The nanobody in these problems covers a mostly loop-built surface of PurS, a subunit of phosphoribosylformylglycinamidine synthase from a Chloroflexota bacterium. Two stretches of the target chain meet there, edged by helices and a strand. All structures and outcomes are computed, not measured, with each effect resting on a model's assessment of the interface.

Target: MVDYYCCFIGGNIIDTWTYCSNVNFFVWKLTLKAKIYISLKPTVSDPEGITIRGALHKLGFDNVKDVRAGKFIELDVEDGEESEINQQVTEMCQKLLSNPIIEDFNFEIQNT

Starting nanobody: QVQLQESGGGLVQAGGSLRLSCAASGSIYSIDPGGWYRQAPGKEREFVAAIDSDGRTYYADSVKGRFTISRDNAKNTVYLQMNSLKPEDTAVYYCAVTLYGLDRELYWGQGTQVTVSS

Predicted starting complex, target first:
């Protein structure tokens, strides 16, 4: 049933399919995308949001009650264990990407 | 290790002014960013004001227009100018800072009492 042909890659039998799936998974695991969302803490006034709200009202969008602006950061990370990547991205946010006095962050790790 | 020294608290009449200072010691780097929180008896600690590394300022709605935050990087000091004080501003005011660098842990002062009498 299984033969050496599966090791050459490019066949479409059960062993080749399993090998090709593993190779594709390994290649895709070389790069991960972190989508990072940074926002002001709820109790912090947002001067940019206040300005945007005023401008929206001047344009006729009077039903807008509040505006909160934030930052969105995407970065490509080389692969690794999910828990290690989560820890690294958390550290990046804590050390650089967010201001811990006034901001909160969250992120998603995606294969793409 | 960073140590924070708040000063400038005290008793003041309603409508009066106070200027709080928070000086960091034991660090080579500038304070960046810096901020103030306050806690009244029986209440949770709440945000008051902050200044970021670009000099942008942030305020709680309850103090906007009355309080002004500023920073003197040469002295590693953050200031809070409090004008038009109200009895509702009575609280212990805490300095909160982080240091420029890879380890941006949040540091708190011991607090300074501000009491606004009517």
């Amino acid at each position: 049933m299984v033969d050496y042909y599966c090791c050459f890659i490019g066949g479409n039998i059960i062993d080749t399919w399993t090998y090709c799936s593993n190779v594709n998974f390994f290649v895709w695991k070389l790069t991960l995308k972190a989508k990072i969302y940074i926002s002001l803490k709820p109790t912090v006034s947002d001067p940019e949001g206040i300005t945007i709200r005023g401008a929206l009202h001047k344009l006729g969008f009077d039903n807008v009650k509040d505006v909160r602006a934030g930052k969105f950061i995407e970065l490509d990370v080389e692969d690794g264990e999910e828990s290690e990547i989560n820890q690294q991205v958390t550290e990046m946010c804590q050390k650089l990407l967010s201001n811990p006095i006034i901001e909160d962050f969250n992120f998603e790790i995606q294969n793409t | 290790q960073v140590q924070l020294q708040e000063s400038g608290g005290g008793l003041v009449q309603a409508g009066g002014s106070l200027r709080l200072s928070c000086a960091a010691s034991g660090s080579i780097y500038s304070i960046d960013p810096g901020g103030w929180y306050r806690q009244a008896p029986g209440k949770e600690r709440e945000f008051v004001a902050a200044i970021d590394s670009d000099g942008r300022t942030y305020y709680a709605d309850s103090v906007k227009g009355r309080f002004t935050i500023s920073r003197d990087n040469a002295k590693n000091t953050v200031y809070l100018q409090m004008n038009s004080l109200k009895p509702e501003d009575t609280a212990v005011y805490y300095c909160a800072v982080t240091l420029y660098g890879l380890d941006r842990e949040l540091y708190w002062g011991q607090g300074t009492q501000v009491t606004v009498s009517s």

Numbering is sequential along each chain, without an antibody scheme. Every substitution is in the binder, and each variant is made from and compared with the running best, initially the starting nanobody.

Problem: Glycine 35 to valine. This CDR1 glycine just grazes target Ile101. What does a branched side chain do here?

Solution: It brings a large predicted loss, and the model cannot place the binder reliably. There is probably too little room beside Ile101.

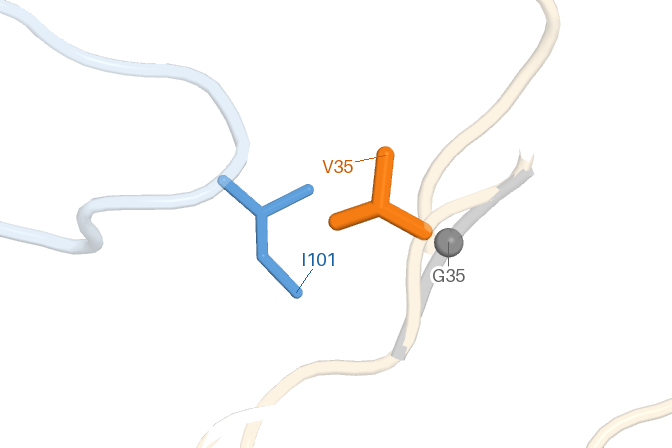
Glycine 35 to valine, overlaid on the earlier pose near Ile101, with the old side chain gray, the new one orange and target residues blue. Only one of the repeated predictions is pictured each time, with dashes for its possible hydrogen bonds; the description keeps to bonds found in a majority of the models.

Problem: Glycine 101 to glutamate. The binder's Gly101, in CDR3, has no lasting target contact. How does a charge fare?

Solution: The prediction is essentially unchanged, so the glycine stays. Glu101 makes no lasting contact either. Elsewhere, binder Asp61 gains a backbone hydrogen bond with target Thr43 and binder Asp103 meets target Lys95, without evident benefit.

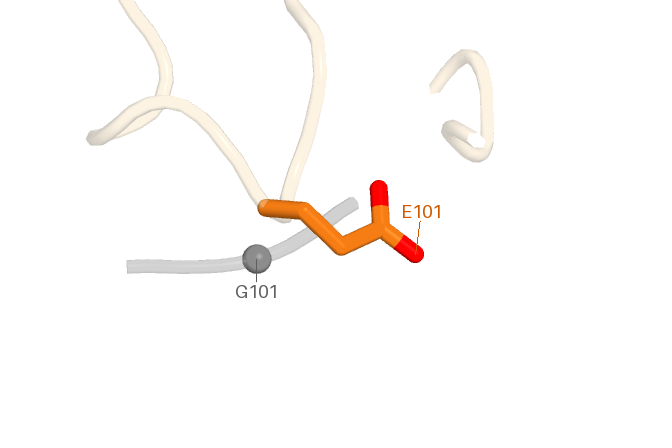
Glycine 101 to glutamate, with the old binder overlaid on the new pose and no target residue close enough to draw.

Problem: Tyrosine 58 to leucine. This CDR2 ring rests against target Leu40, Val44 and Ile102. Can leucine stand in?

Solution: The predicted loss is large, and no dependable pose emerges. Leucine is hydrophobic but likely cannot span the patch as a broad ring does.

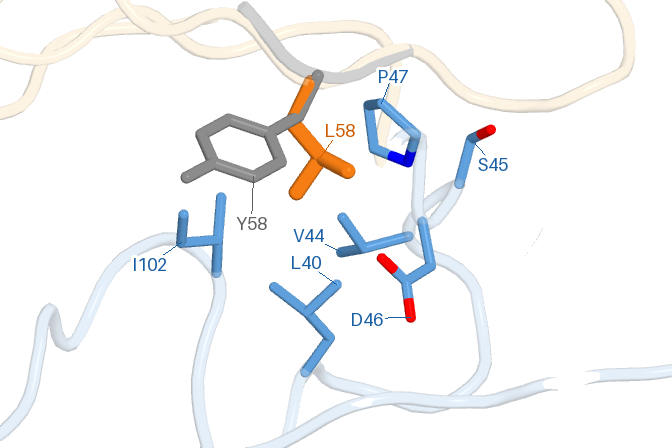
Tyrosine 58 to leucine, overlaid on the earlier pose near target Leu40, Val44 and Ile102.

Problem: Leucine 106 to threonine. In CDR3, the leucine lies against target Ile101. What follows?

Solution: A predicted loss follows, with the binder's placement uncertain. Smaller and more polar, threonine probably covers the isoleucine less well.

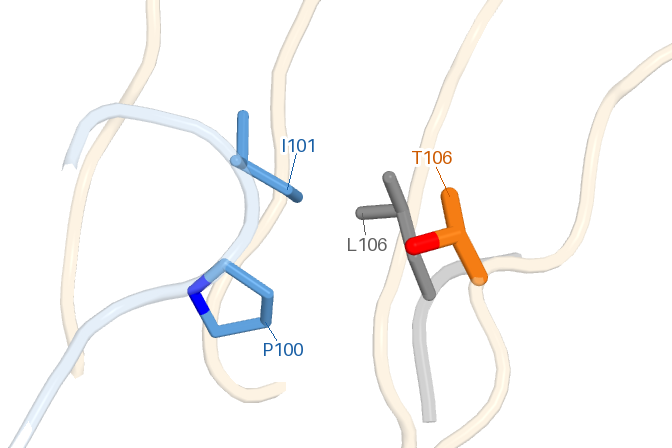
Leucine 106 to threonine beside target Pro100 and Ile101.

Problem: Arginine 104 to isoleucine. This CDR3 arginine leans on target Lys95 and hydrogen-bonds to the backbone of Leu96 and Ser98. What is the effect?

Solution: The variant suffers a large predicted loss and has no trustworthy pose. Isoleucine lacks both arginine's reach and its side-chain hydrogen-bond donors, which likely suit the backbone carbonyls near this helix end.

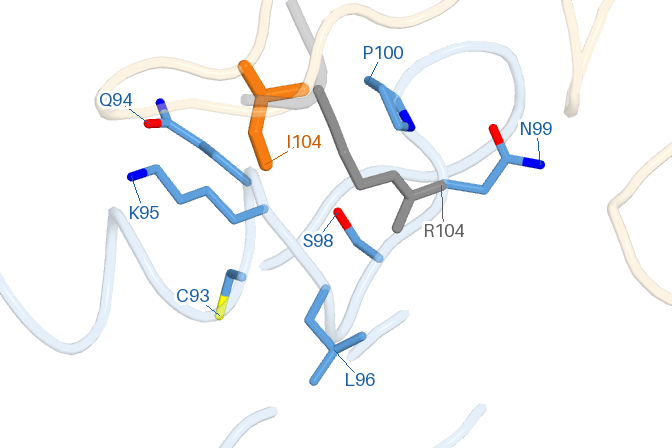
Arginine 104 to isoleucine, overlaid on the earlier pose near target Lys95, Leu96 and Ser98.

Problem: Tyrosine 59 to alanine. This CDR2 residue forms a backbone-to-backbone hydrogen bond with target Ser45. Does its side chain matter?

Solution: Apparently so, since the predicted loss is large and the pose unresolved. The backbone bond alone does not explain this; the ring may help hold the segment in position.

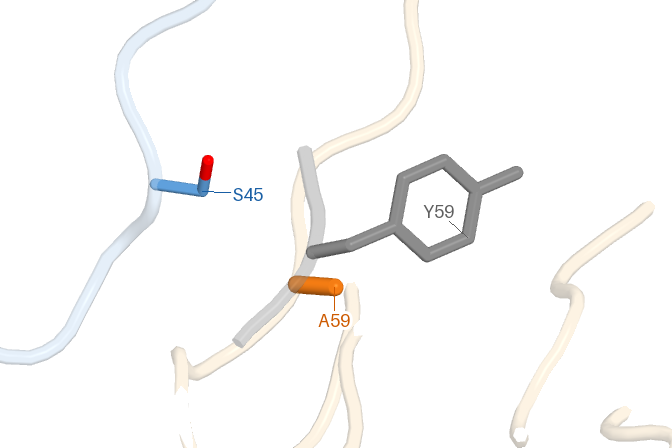
Tyrosine 59 to alanine beside target Ser45.

Problem: Tyrosine 58 to arginine. The ring covers target Leu40, Val44 and Ile102. How does a long, charged side chain compare?

Solution: It gives a large predicted loss, with no convincing placement. Charge suits a greasy patch poorly, and the leucine result suggests that aromatic shape matters too.

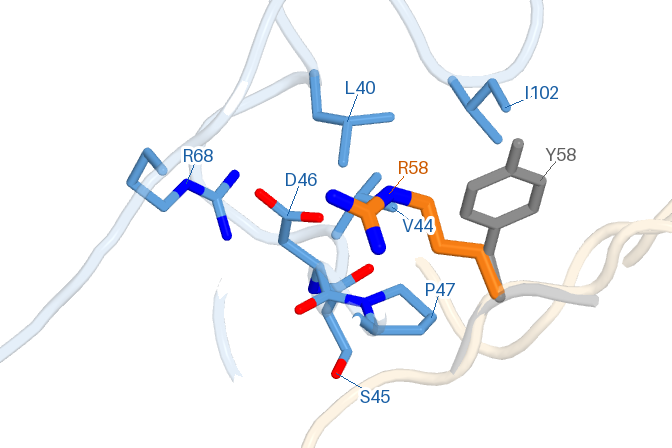
Tyrosine 58 to arginine, overlaid on the earlier pose near target Leu40, Val44, Arg68 and Ile102.

Problem: Tyrosine 59 to threonine. The tyrosine's backbone pairs with that of target Ser45. What happens with a small, hydroxyl-bearing replacement?

Solution: The result is a large predicted loss without a reliable pose. Like alanine, threonine may lack the bulk to support this segment.

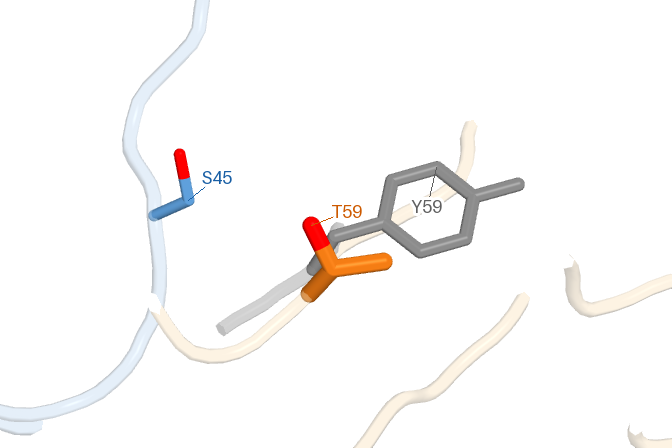
Tyrosine 59 to threonine beside target Ser45.

Problem: Proline 33 to aspartate. This CDR1 proline sits against target Asn99 and Ile101. How does the variant fare?

Solution: It earns a predicted gain and becomes the running best. Asp33 gives up Ile101 but stays against Asn99 and hydrogen-bonds to it, a likely source of the benefit because a carboxylate pairs well with an amide. Binder Asp103 also picks up target Lys95, and binder Arg104 packs against target Leu96.

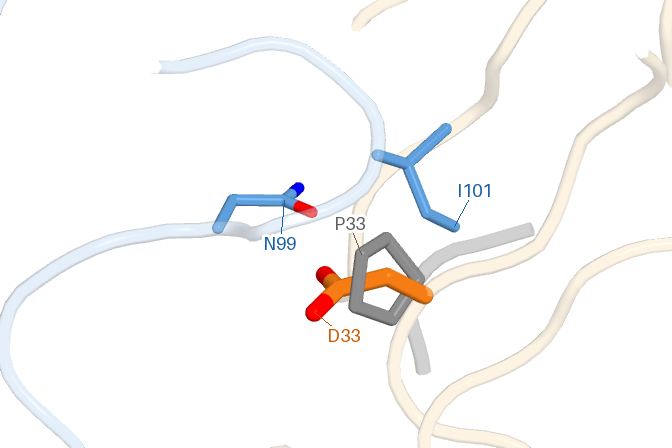
Proline 33 to aspartate beside target Asn99 and Ile101.

Problem: Leucine 106 to isoleucine. In the running best, the leucine touches target Pro100 and Ile101. Does moving its branch matter?

Solution: Yes, there is a predicted gain, and Ile106 is carried forward. It touches the same residues, while binder Arg104 loses its packing against target Leu96, so the contacts do not explain the gain. Isoleucine may fit more snugly while keeping the hydrophobic bulk that threonine lacks.

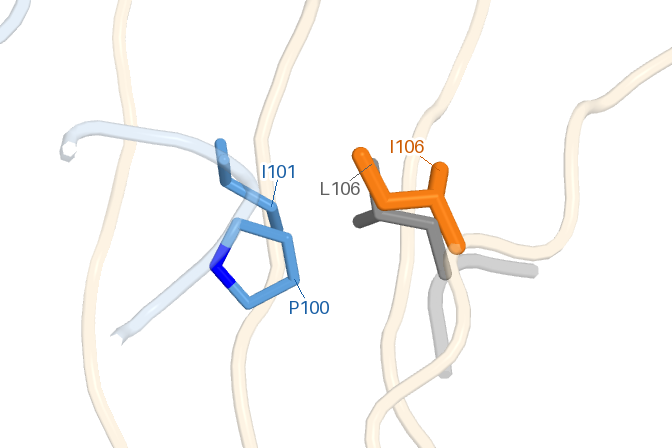
Leucine 106 to isoleucine beside target Pro100 and Ile101.

Problem: Alanine 50 to valine. This CDR2 alanine only brushes target Ile101 and Ile102. What does extra bulk do?

Solution: It causes a large predicted loss and leaves the pose in doubt. As at binder position 35, the light contact probably marks a tight space that valine overfills.

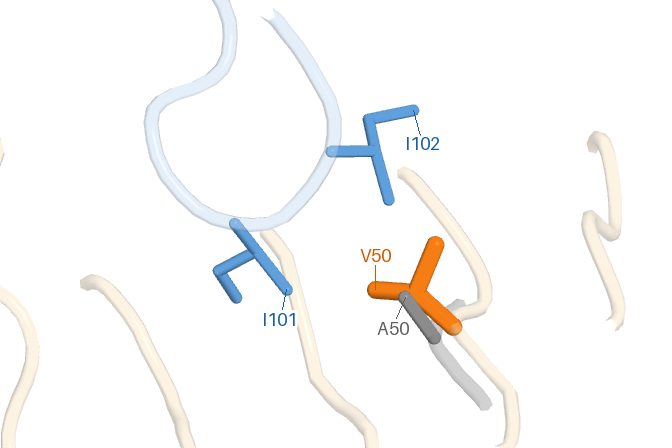
Alanine 50 to valine beside target Ile101 and Ile102.

Problem: Tyrosine 59 to tryptophan. The tyrosine meets target Ser45 backbone to backbone. What comes of a larger ring?

Solution: A predicted gain makes this variant the running best. Trp59 keeps the backbone pairing, adds further hydrogen bonding to Ser45, and packs against Ser45 and target Pro47, which binder Tyr58 now reaches too. Binder Arg104 regains its packing on target Leu96 and forms a backbone bond with Lys95, while binder Asp61 and Lys64 lose hydrogen bonds to Ser45. Aromatic rings pack well against proline, which plausibly helps offset that cost.

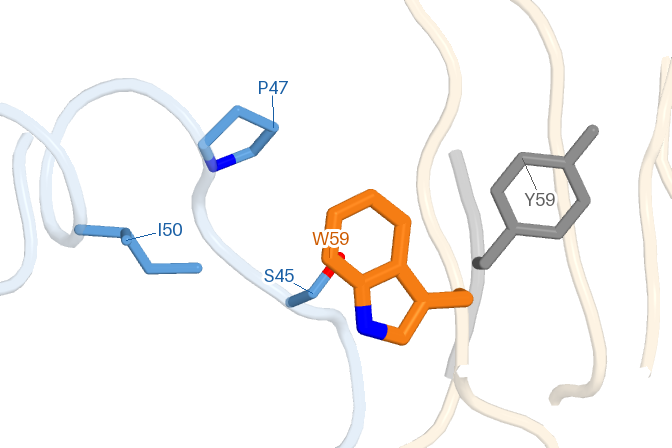
Tyrosine 59 to tryptophan beside target Ser45, Pro47 and Ile50.

Problem: Alanine 96 to aspartate. The binder's Ala96, in CDR3, sits against target Ile101. What is the outcome?

Solution: This is a predicted loss, so the alanine stays. Asp96 still touches Ile101, but shielding a charge from water beside a hydrophobic side chain is probably costly.

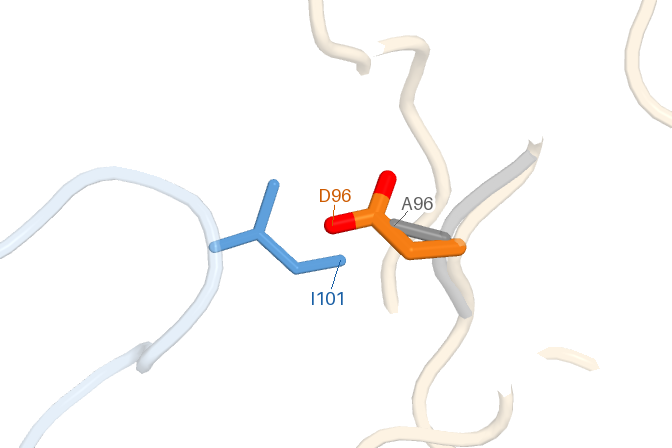
Alanine 96 to aspartate beside target Ile101.

Problem: Tryptophan 59 to isoleucine. The tryptophan hydrogen-bonds with target Ser45 and lies against Ser45 and Pro47. Will an aliphatic side chain serve?

Solution: No, the predicted loss is large. Ile59 retains only the backbone pairing with Ser45; binder Tyr58 also loses target Pro47, and binder Arg104 stops packing against target Ser98. With the alanine and threonine results, this suggests that the position needs a large aromatic ring.

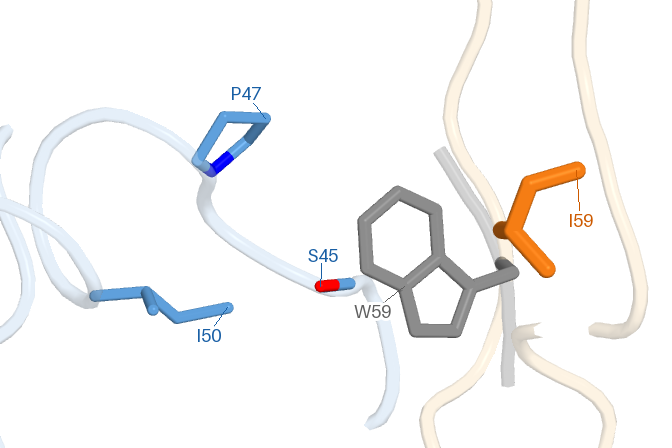
Tryptophan 59 to isoleucine beside target Ser45, Pro47 and Ile50.

Problem: Glycine 34 to serine. This CDR1 glycine makes only faint contact with target Ile101. What does a small side chain do?

Solution: The prediction holds about level, and the glycine is retained. Ser34 touches Ile101 just as lightly, so it seems to fit without adding anything.

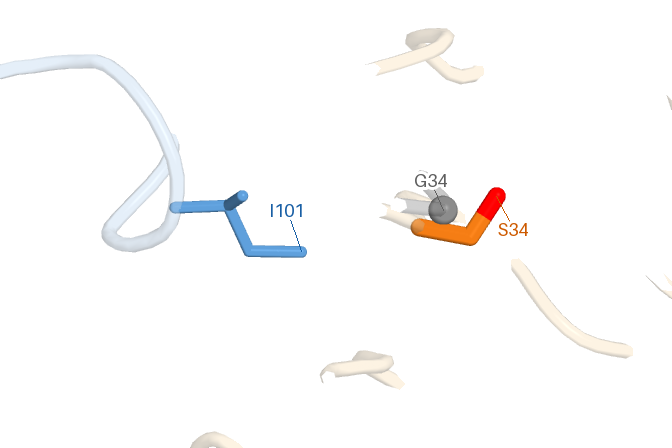
Glycine 34 to serine beside target Ile101.

Problem: Tyrosine 100 to arginine. The binder's Tyr100, in CDR3, has no consistent target contact. How does the variant compare?

Solution: There is no appreciable predicted change, and the running best stands. Arg100 also finds no consistent partner, probably because it lies outside the interface.

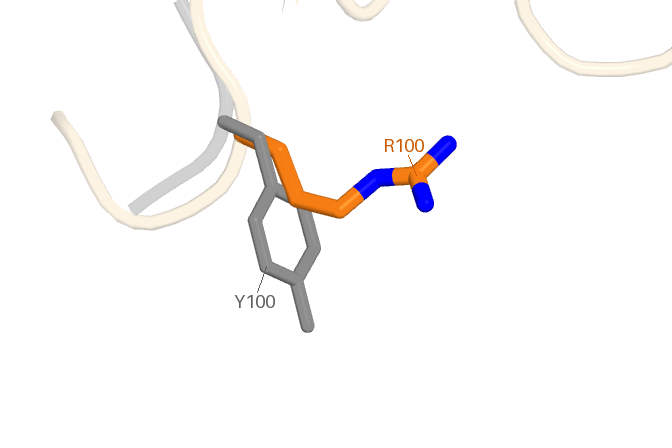
Tyrosine 100 to arginine, with no target residue close enough to draw.

Problem: Aspartate 32 to serine. This CDR1 aspartate does not steadily engage the target. What does removing its charge do?

Solution: The predicted outcome is much the same, and Asp32 remains. Ser32 is equally unengaged, suggesting that this charge matters little to the interface.

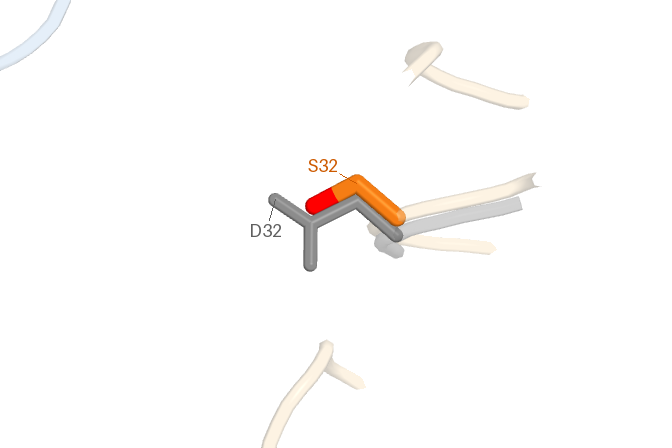
Aspartate 32 to serine, with no target residue close enough to draw.

The overall best combines proline 33 to aspartate, leucine 106 to isoleucine and tyrosine 59 to tryptophan. It shows a large predicted gain over the start, with a moderately confident modelled interface.

Final nanobody: QVQLQESGGGLVQAGGSLRLSCAASGSIYSIDDGGWYRQAPGKEREFVAAIDSDGRTYWADSVKGRFTISRDNAKNTVYLQMNSLKPEDTAVYYCAVTLYGLDREIYWGQGTQVTVSS

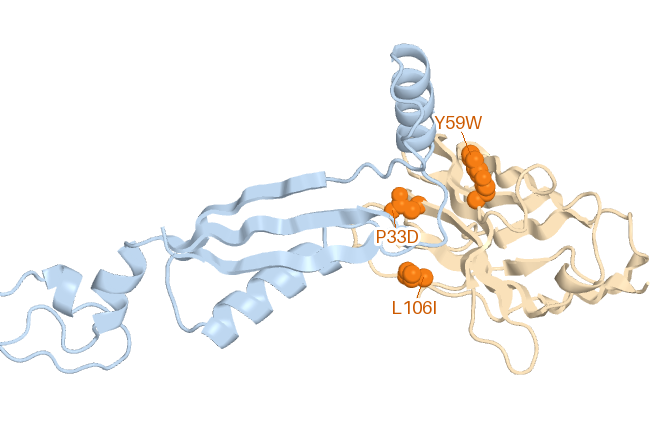
The final complex, with the target pale blue, the binder pale orange and side chains that differ from the start as orange spheres.

On this target, the predictions favor aromatic cover for the stretch from Leu40 to Pro47. Binder Tyr58 spans target Leu40, Val44, Pro47 and Ile102, while binder Trp59 engages Ser45 and Pro47. Framework Phe47 packs against target Val44 and Ile102, and framework Tyr37 hydrogen-bonds to the backbone of target Ile101, though neither was varied.

Along the target's other stretch, the predictions favor a long hydrogen-bond donor, binder Arg104, for Lys95 through Pro100, and an acceptor, binder Asp33, for Asn99. Target Pro100 and Ile101 suit hydrophobic cover from binder Ile106, with the small residues Gly35, Ala50 and Ala96 leaving room around Ile101. Binder positions 32, 34, 100 and 101 tolerate the substitutions tried. The predictions argue against non-aromatic residues at binder positions 58 and 59, added bulk at 35 and 50, charge at 96, a short hydrophobic side chain at 104, and a small polar one at 106.